A phenylalanine on one of its helices, set next to an arginine and just past a glycine-rich loop, is the most distinctive residue of this site on an acylphosphatase from Bacillaceae. The binder is a helical miniprotein of 83 residues.

Target sequence: MRIHGIIHGRVQGVGFRFSAKQYAVKHNLCGWVKNKLDGTVEIEVEGKKSEMDSFLSELKRGFHPAIKVTDMILTPLDKEVGYQEFHIKH

Starting binder sequence: MSQEDKKFAFKVLADFLIDGANLTEEQKKIAEEFVEELGEDIEEGSPENLELILEAAKAMLGPLFPEEFREKVIKILKELAEQ

Predicted starting complex, target first:
Amino acid sequence: MRIHGIIHGRVQGVGFRFSAKQYAVKHNLCGWVKNKLDGTVEIEVEGKKSEMDSFLSELKRGFHPAIKVTDMILTPLDKEVGYQEFHIKH
Amino acid sequence: MSQEDKKFAFKVLADFLIDGANLTEEQKKIAEEFVEELGEDIEEGSPENLELILEAAKAMLGPLFPEEFREKVIKILKELAEQ
């Protein structure tokens, strides 16, 4: 499955992108994460549903206390892209 | 000290620690990415965000690296937070 997300909160400048990558790799998920100019974080994640559910649960809790997620806009996408890694976009 | 200066100081000091530490190739690769991304977080944040970055580093470094390496990185961040 593939999910697109926009993450709101205290999510920039607090280690979110690195943590998202480490947790995605831990769950065998691929995709990317990017800071947006409006202060949100954009993410796309692809992989098995069970691993995705675990990853999104951890993301919602904020990975670590410096991150505070206040809202998540998640959109399931119809087609997998076939991402081979998880990378941080700048 | 500007946030740009703090990013530069962090990267220089942390890269020196990585080169001198007894890390596996996989640990070194992860450490280099950590330093790069945390450096970006330092530059993007306000001075108050350094305390949050310090807490993030404590959480992120705990399970991946030898204790001595973690303590030295955290010491660098503490000193930069005081600037």
């Amino acid at each position: 499955m593939r999910i697109h997300g926009i993450i709101h909160g205290r999510v920039q400048g607090v280690g979110f992108r690195f943590s998202a990558k480490q947790y995605a790799v831990k769950h065998n998920l691929c995709g990317w994460v990017k800071n947006k100019l409006d202060g949100t974080v954009e993410i796309e994640v692809e992989g098995k549903k069970s691993e995705m559910d675990s990853f999104l649960s951890e993301l919602k809790r904020g990975f670590h206390p410096a991150i505070k997620v206040t809202d998540m806009i998640l959109t399931p996408l119809d087609k997998e892209v076939g991402y081979q890694e998880f990378h941080i976009k700048h | 000290m500007s946030q740009e200066d703090k990013k530069f100081a962090f990267k220089v000091l942390a890269d020196f620690l990585i080169d001198g530490a007894n890390l596996t190739e996989e640990q070194k690769k992860i450490a280099e990415e950590f330093v790069e991304e945390l450096g970006e977080d330092i530059e993007e944040g306000s001075p108050e965000n350094l305390e949050l970055i310090l807490e993030a580093a404590k959480a992120m470094l705990g399970p991946l690296f030898p204790e001595e390496f973690r303590e030295k990185v955290i010491k660098i961040l503490k000193e930069l937070a005081e600037q």

The structures and the changes in binding described here all come from prediction, not from measurement.

That phenylalanine is the target's Phe18, and the binder surrounds it with Ile30 and Phe34 from its second helix and Met60 from its third. The binder's Glu33 forms a salt bridge with target Lys21, while its Asp41 and Glu44 pair with target Arg17. Each step edits the binder and is compared with the reference, the best design up to that point.

## Step 1: positions 37 and 56

The edits are glutamate 37 to aspartate and alanine 56 to valine. In the second helix, Glu37 lies against target Ile88 and hydrogen-bonds to His90; in the third, Ala56 rests on target His64.

Predicted binding is much weaker, and both edits are dropped. Asp37 trades the His90 bond for a salt bridge with target Lys21, against which binder Glu33 stops packing. Val56 adds a contact with target Ile67. The shorter acid or the branched valine may shift the helices unfavorably.

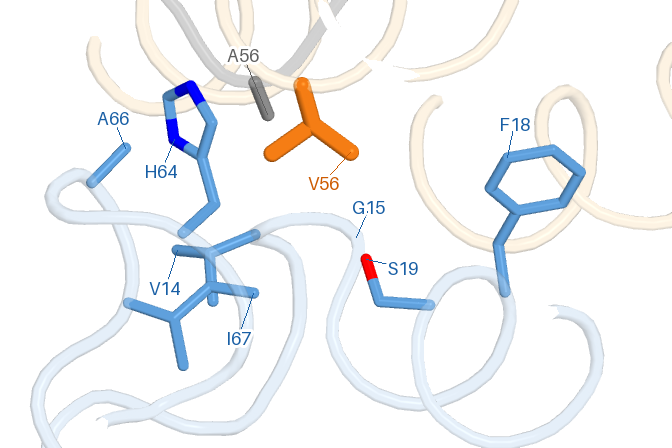
Alanine 56 to valine near target His64 and Ile67, with the old side chain gray, the new one orange and target residues blue. The close-ups each come from a single predicted structure, whose polar contacts are dashed; some don't hold up in repeat predictions, and the text doesn't count them.

## Step 2: positions 52 and 64

This step changes leucine 52 to tyrosine and leucine 64 to phenylalanine, both in the third helix. Leu52 sits against target Arg10, Val14 and Ala66, while Leu64 only grazes target Gln22.

The design ranks about the same, so the reference stands. Tyr52 keeps the leucine's partners, and Phe64 makes no lasting contact. Position 52 appears to have room for a ring.

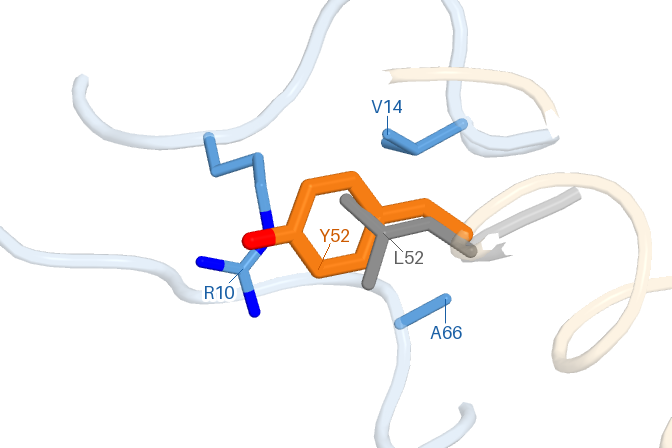
Leucine 52 to tyrosine, beside target Arg10, Val14 and Ala66.

## Step 3: positions 34 and 56

Here the edits are phenylalanine 34 to tryptophan and alanine 56 to tyrosine. The old residues touch target Phe18 and His64, respectively.

The pair is predicted to weaken binding sharply and is discarded. The complex cannot be modelled with confidence, so the new contacts are unknown. Both edits add bulk where the proteins already meet, making crowding a plausible cause.

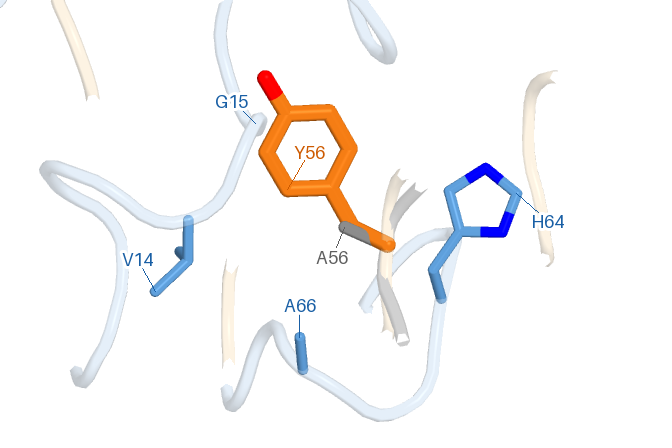
Alanine 56 to tyrosine, with target Val14, Gly15, His64 and Ala66.

## Step 4: positions 16 and 17

In the binder's first helix, the edits are phenylalanine 16 to lysine and leucine 17 to valine. Neither old residue has a steady contact with the target.

Predicted binding is stronger, and this design becomes the reference. The new residues also stay clear of the target, so contacts do not explain the gain. An effect on the binder's own fold is possible.

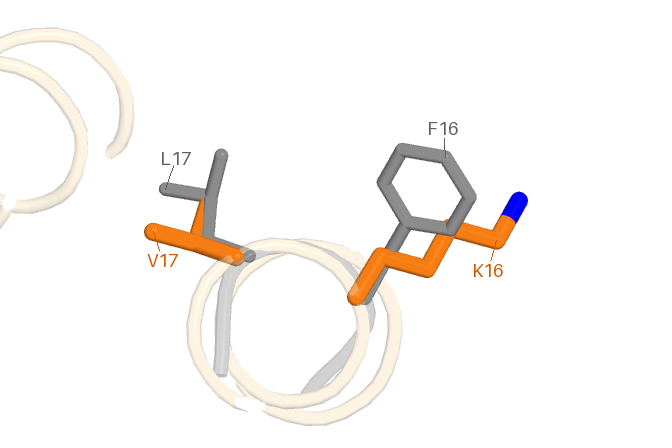
Phenylalanine 16 to lysine and leucine 17 to valine, with no target residue near enough to draw.

## Step 5: positions 34 and 55

This step pairs phenylalanine 34 to alanine with glutamate 55 to lysine. Phe34 meets target Phe18, and Glu55, in the third helix, just brushes target Pro65 and Ala66.

The design ranks worse and is set aside. Ala34 still touches Phe18, and Lys55 settles against Pro65 and Ala66, but binder Ala56 and Met60 both lose target His64. The third helix may have shifted to a poorer fit.

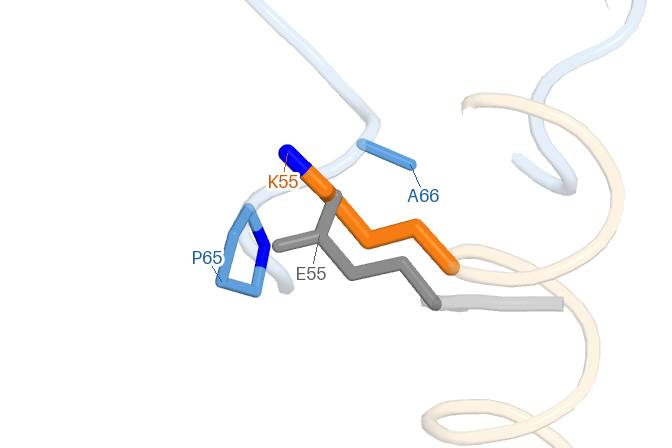
Glutamate 55 to lysine, beside target Pro65 and Ala66.

## Step 6: positions 34 and 54

The edit of phenylalanine 34 to alanine returns, now with leucine 54 to isoleucine. Phe34 contacts target Phe18, whereas Leu54, in the third helix, has no steady target partner.

Predicted binding is essentially unchanged, and the reference stays. Ala34 touches Phe18, and Ile54 remains off the interface. The His64 contacts vanish again, so their loss alone does not explain step 5. The ring at 34 seems dispensable, at least alongside Ile54.

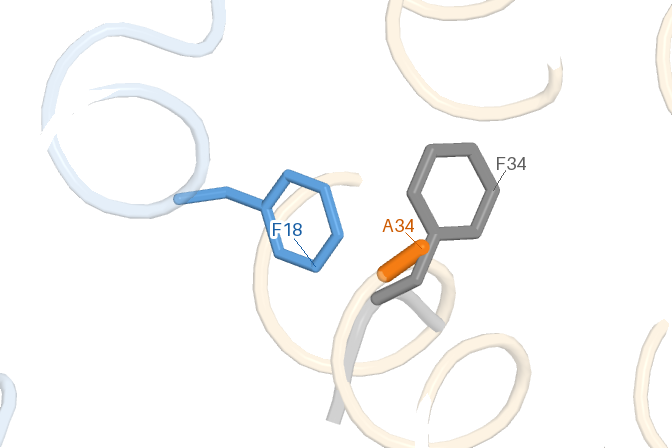
Phenylalanine 34 to alanine, next to target Phe18.

## Step 7: positions 40 and 59

The edits are glutamate 40 to aspartate and alanine 59 to proline. Glu40, in the second helix, lightly touches target Arg17 and His90; Ala59, in the third, lies on target His64.

Together they are predicted to strengthen binding, and both enter the reference. Asp40 keeps the same faint contacts, and Pro59 only skims target His64 and Pro65. Elsewhere, binder Asn49 gains hydrogen bonds to the backbone of target Gln12 and Gly13, and binder Ile53 replaces Leu52 against target Val14. Proline disturbs helices and might reseat this one, though the aspartate could also be responsible.

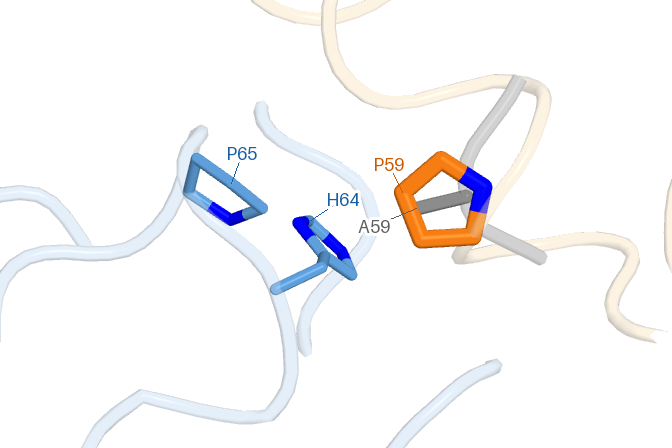
Alanine 59 to proline, near target His64 and Pro65.

## Step 8: positions 40 and 52

Next come aspartate 40 to arginine and leucine 52 to aspartate. Asp40 sits at the fringe of target Arg17 and His90, and Leu52 lies against target Arg10 and Ala66.

This design ranks far worse and is not kept. Arg40 hydrogen-bonds to His90 and Asp52 forms a salt bridge with Arg10, but the new contacts of binder Asn49 and Ile53 disappear. Placing an acid against nonpolar target Val14 may cost more than the bridge repays, and Arg40 may be repelled by Arg17.

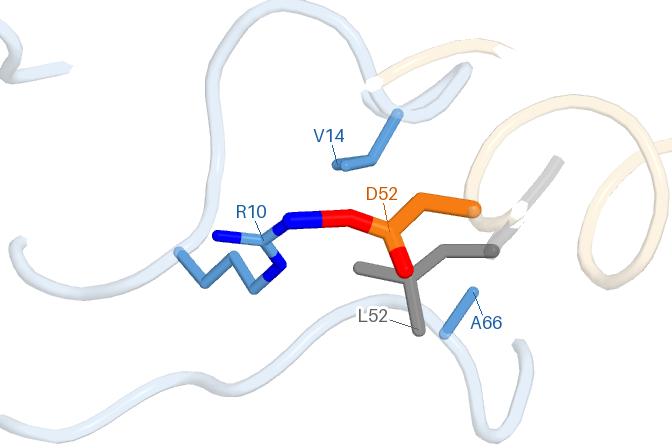
Leucine 52 to aspartate, with target Arg10, Val14 and Ala66.

## Step 9: positions 37 and 52

This step combines glutamate 37 to aspartate with leucine 52 to methionine. Glu37 contacts target Ile88 and His90, and Leu52 contacts target Arg10 and Ala66.

Predicted binding is far weaker, leaving the reference in place. No reliable arrangement of the complex emerges to explain why. Asp37 has now appeared in two large losses, which casts suspicion on it without clearing the methionine.

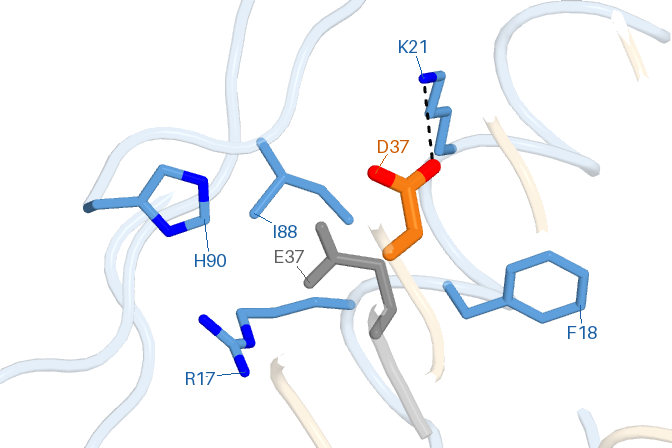
Glutamate 37 to aspartate, among target Arg17, Lys21, Ile88 and His90.

## Step 10: positions 37 and 55

The edits are glutamate 37 to valine and glutamate 55 to lysine. Glu37 leans on target Ile88 and hydrogen-bonds to His90, while Glu55 now has no steady contact.

The design ranks better and takes over as the reference. Val37 gives up the hydrogen bond but packs against target Arg17 and Ile88, and binder Glu33 also reaches Ile88. Lys55 stays off the target. Valine plausibly suits the isoleucine and the hydrocarbon stem of the arginine, although the two edits cannot be separated.

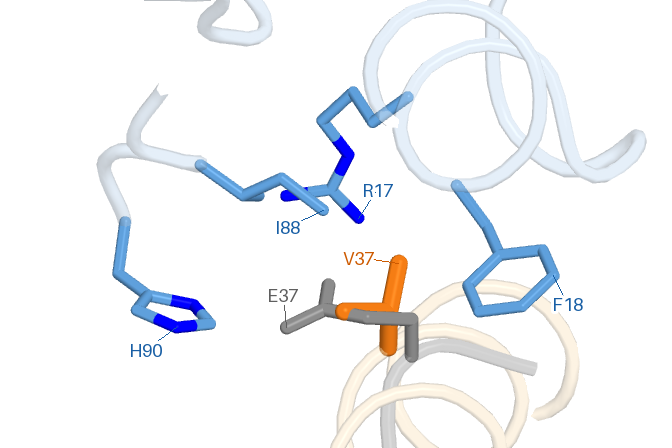
Glutamate 37 to valine, with target Arg17, Phe18, Ile88 and His90.

## Step 11: positions 41 and 60

Here the edits are aspartate 41 to tyrosine and methionine 60 to arginine. Asp41 touches target Gly13, hydrogen-bonds to the Gly15 backbone and pairs with Arg17. Met60 lies against target Phe18 and His64.

The combination is predicted to weaken binding greatly and is dropped. The modelled complex is too uncertain to read contacts from. Tyrosine cannot supply the negative charge that suits Arg17, and arginine brings a charge to a nonpolar contact; either could account for the loss.

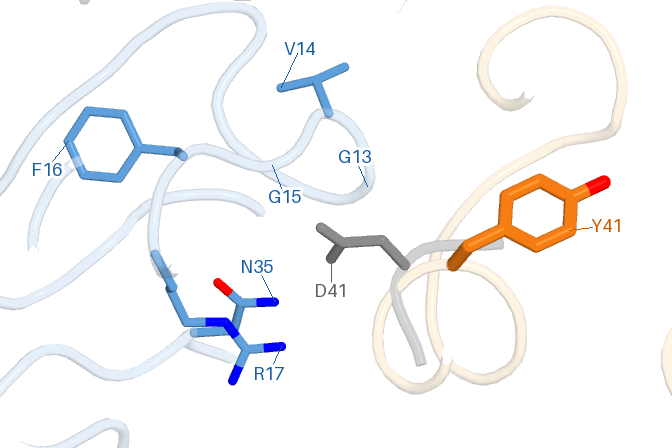
Aspartate 41 to tyrosine, near target Gly13, Gly15 and Arg17.

## Step 12: positions 33 and 36

In the second helix, the edits are glutamate 33 to lysine and glutamate 36 to methionine. Glu33 has a salt bridge with target Lys21 and touches Ile88, while Glu36 grazes target His90.

Predicted binding is much weaker, so neither is retained. Lys33 places a positive charge close to Lys21, Met36 remains marginal, and binder Val37 loses target Arg17. Turning attraction into repulsion is the likeliest explanation.

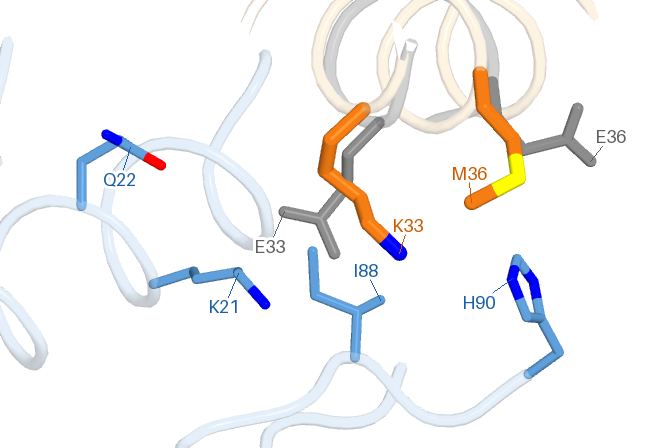
Glutamate 33 to lysine and glutamate 36 to methionine, near target Lys21, Ile88 and His90.

## Step 13: positions 30 and 52

This step makes two edits, isoleucine 30 to alanine and leucine 52 to glutamate. Ile30 rests on target Phe18, and Leu52 on target Arg10 and Ala66.

The result ranks far worse, and the reference holds. Ala30 hardly reaches Phe18, while Glu52 keeps the leucine's partners and adds a salt bridge with Arg10. As in step 8, that bridge accompanies a large loss, though here the thinner cover over Phe18 may be to blame.

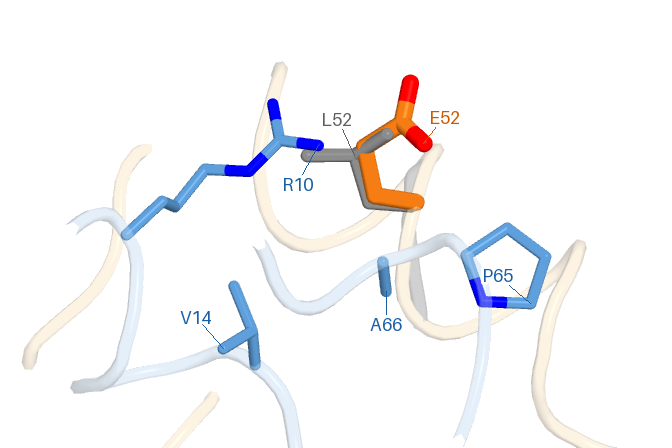
Leucine 52 to glutamate, beside target Arg10, Val14 and Ala66.

## Step 14: positions 33 and 34

The edits are glutamate 33 to proline and phenylalanine 34 to tyrosine. Glu33 engages target Lys21 and Ile88, and its neighbor Phe34 meets target Phe18.

Binding is predicted to be far weaker, and both are discarded. The binder's placement is uncertain, so any reason is tentative. Proline removes the charge facing Lys21 and may distort the second helix, while tyrosine's hydroxyl may fit poorly.

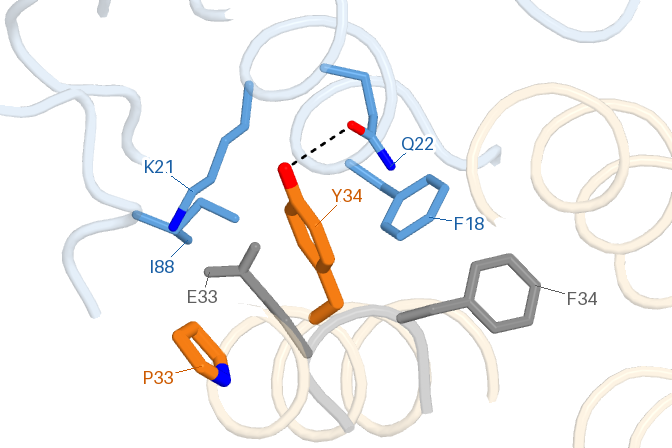
Glutamate 33 to proline and phenylalanine 34 to tyrosine, near target Phe18, Lys21 and Ile88.

## Step 15: positions 30 and 33

This time, isoleucine 30 to tyrosine accompanies glutamate 33 to lysine. Ile30 touches target Phe18, and Glu33 pairs with target Lys21 while touching Ile88.

The design ranks much worse and is left behind. Tyr30 contacts Phe18 and target Gln22, and Lys33 lies against Lys21 and Ile88 with no salt bridge. Every replacement of Glu33 has come with a large loss, suggesting that its charge matters.

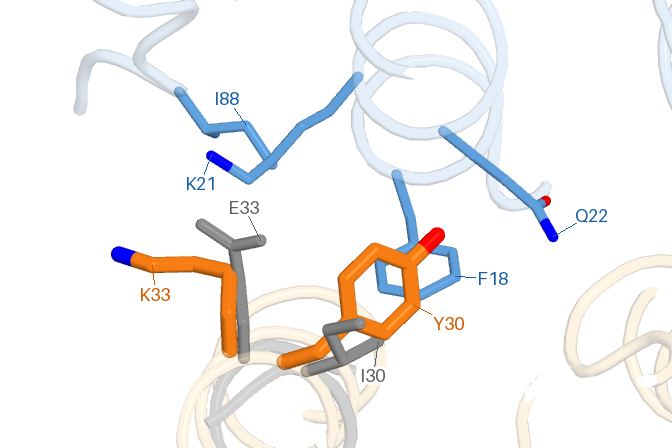
Isoleucine 30 to tyrosine and glutamate 33 to lysine, with target Phe18, Lys21, Gln22 and Ile88.

## Step 16: positions 59 and 62

In the third helix, the edits are proline 59 to glycine and glycine 62 to glutamate. Neither residue has a steady target contact in the current reference.

The pair is predicted to strengthen binding and is carried forward as the reference. Gly59 and Glu62 make no steady contacts either, leaving the gain unexplained at the interface. A change in the shape or stability of the helix is one possibility.

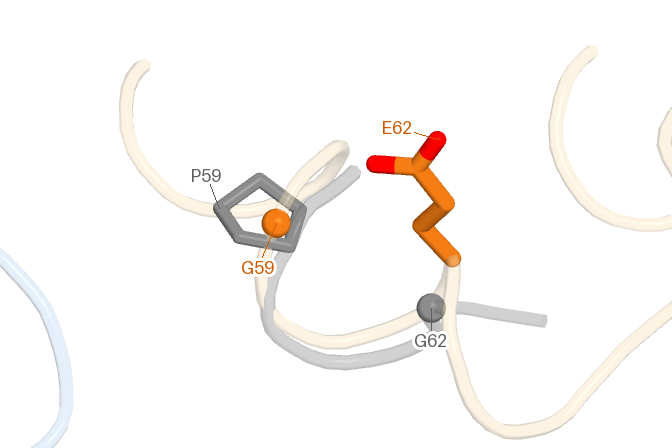
Proline 59 to glycine and glycine 62 to glutamate, with no target residue close enough to show.

## Step 17: positions 36 and 56

The edits are glutamate 36 to arginine and alanine 56 to tyrosine. Glu36 brushes target His90, and Ala56 sits against target His64.

Predicted binding is far weaker, and the reference is unchanged. Arg36 hydrogen-bonds to His90, while Tyr56 hydrogen-bonds to target Gly15 and Ser19 and touches His64 and Ile67. However, binder Val37 loses target Arg17, and binder Asn49 and Ile53 lose target Val14. The ring may act as a wedge, consistent with the losses in every design that enlarges position 56.

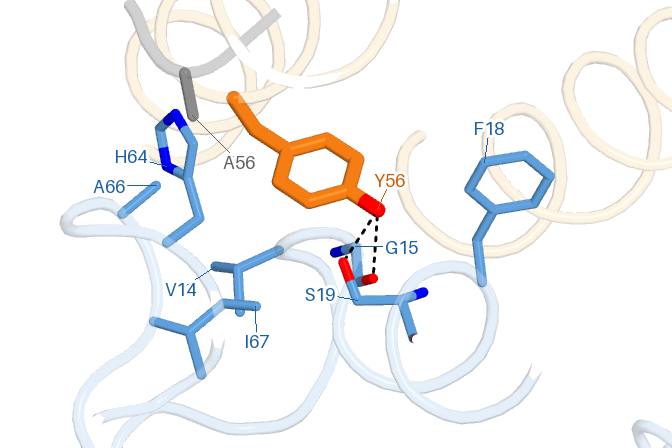
Alanine 56 to tyrosine, among target Gly15, Ser19, His64 and Ile67.

## Step 18: positions 37 and 40

The edits, valine 37 to glutamate and aspartate 40 to glutamate, restore the starting residues. Val37 contacts target Arg17 and Ile88, and Asp40 by now hydrogen-bonds to target His90.

The ranking is about level, so the reference remains. Glu37 touches Ile88 and takes over the His90 bond, while Glu40 makes only faint contacts. The two arrangements seem interchangeable, which cautions against crediting Val37 or Asp40 alone for earlier gains.

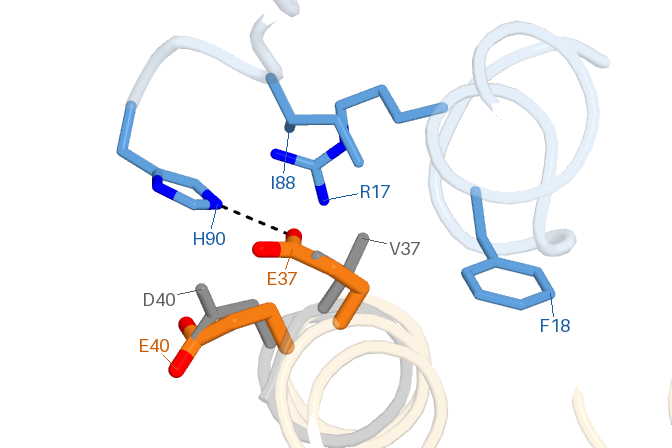
Valine 37 to glutamate and aspartate 40 to glutamate, with target Arg17, Ile88 and His90.

## The resulting design

The best design is the reference from step 16, carrying Lys16, Val17, Val37, Asp40, Lys55, Gly59 and Glu62. Its predicted binding is far stronger than that of the starting binder, and its interface is modelled with confidence.

Final binder sequence: MSQEDKKFAFKVLADKVIDGANLTEEQKKIAEEFVEVLGDDIEEGSPENLELILKAAKGMLEPLFPEEFREKVIKILKELAEQ

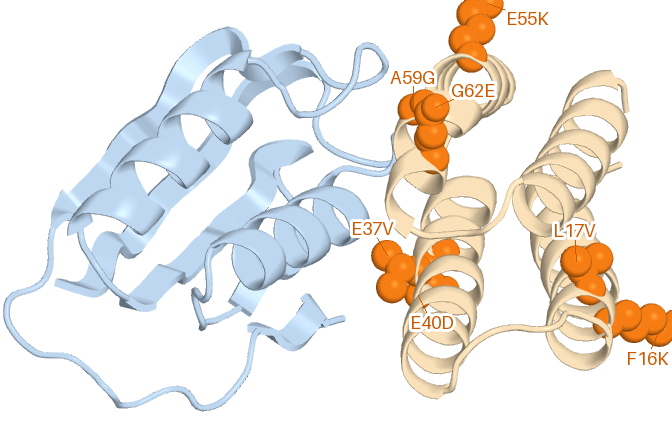
The whole final complex, with the target pale blue, the binder pale orange and side chains that differ from the start as orange spheres.

## What this target wants

The predictions favor nonpolar cover for target Phe18, supplied by binder Ile30, Phe34, Met60 and Leu64. Position 34 can tolerate alanine, but designs enlarging it rank far worse. They also favor acids facing the target's positive charges: Glu33 for Lys21, and Asp41 and Glu44 for Arg17, with Asp41 also bonding to the Gly15 backbone. Near target Ile88 and His90, binder Val37 with Asp40 serves about as well as two glutamates.

Along the third helix, the favored pattern is leucine or tyrosine at 52 against target Arg10 and Ala66, Asn49 and Ile53 against target Val14, and a small alanine at 56 against target His64.

Since edits come in pairs, the warnings are inferences. The predictions argue against lysine or proline at 33, aspartate at 37, acids at 52, bulk at 56, and replacing Asp41 and Met60 together. Extra salt bridges and hydrogen bonds do not ensure stronger predicted binding, whereas edits with no steady target contact sometimes improve it.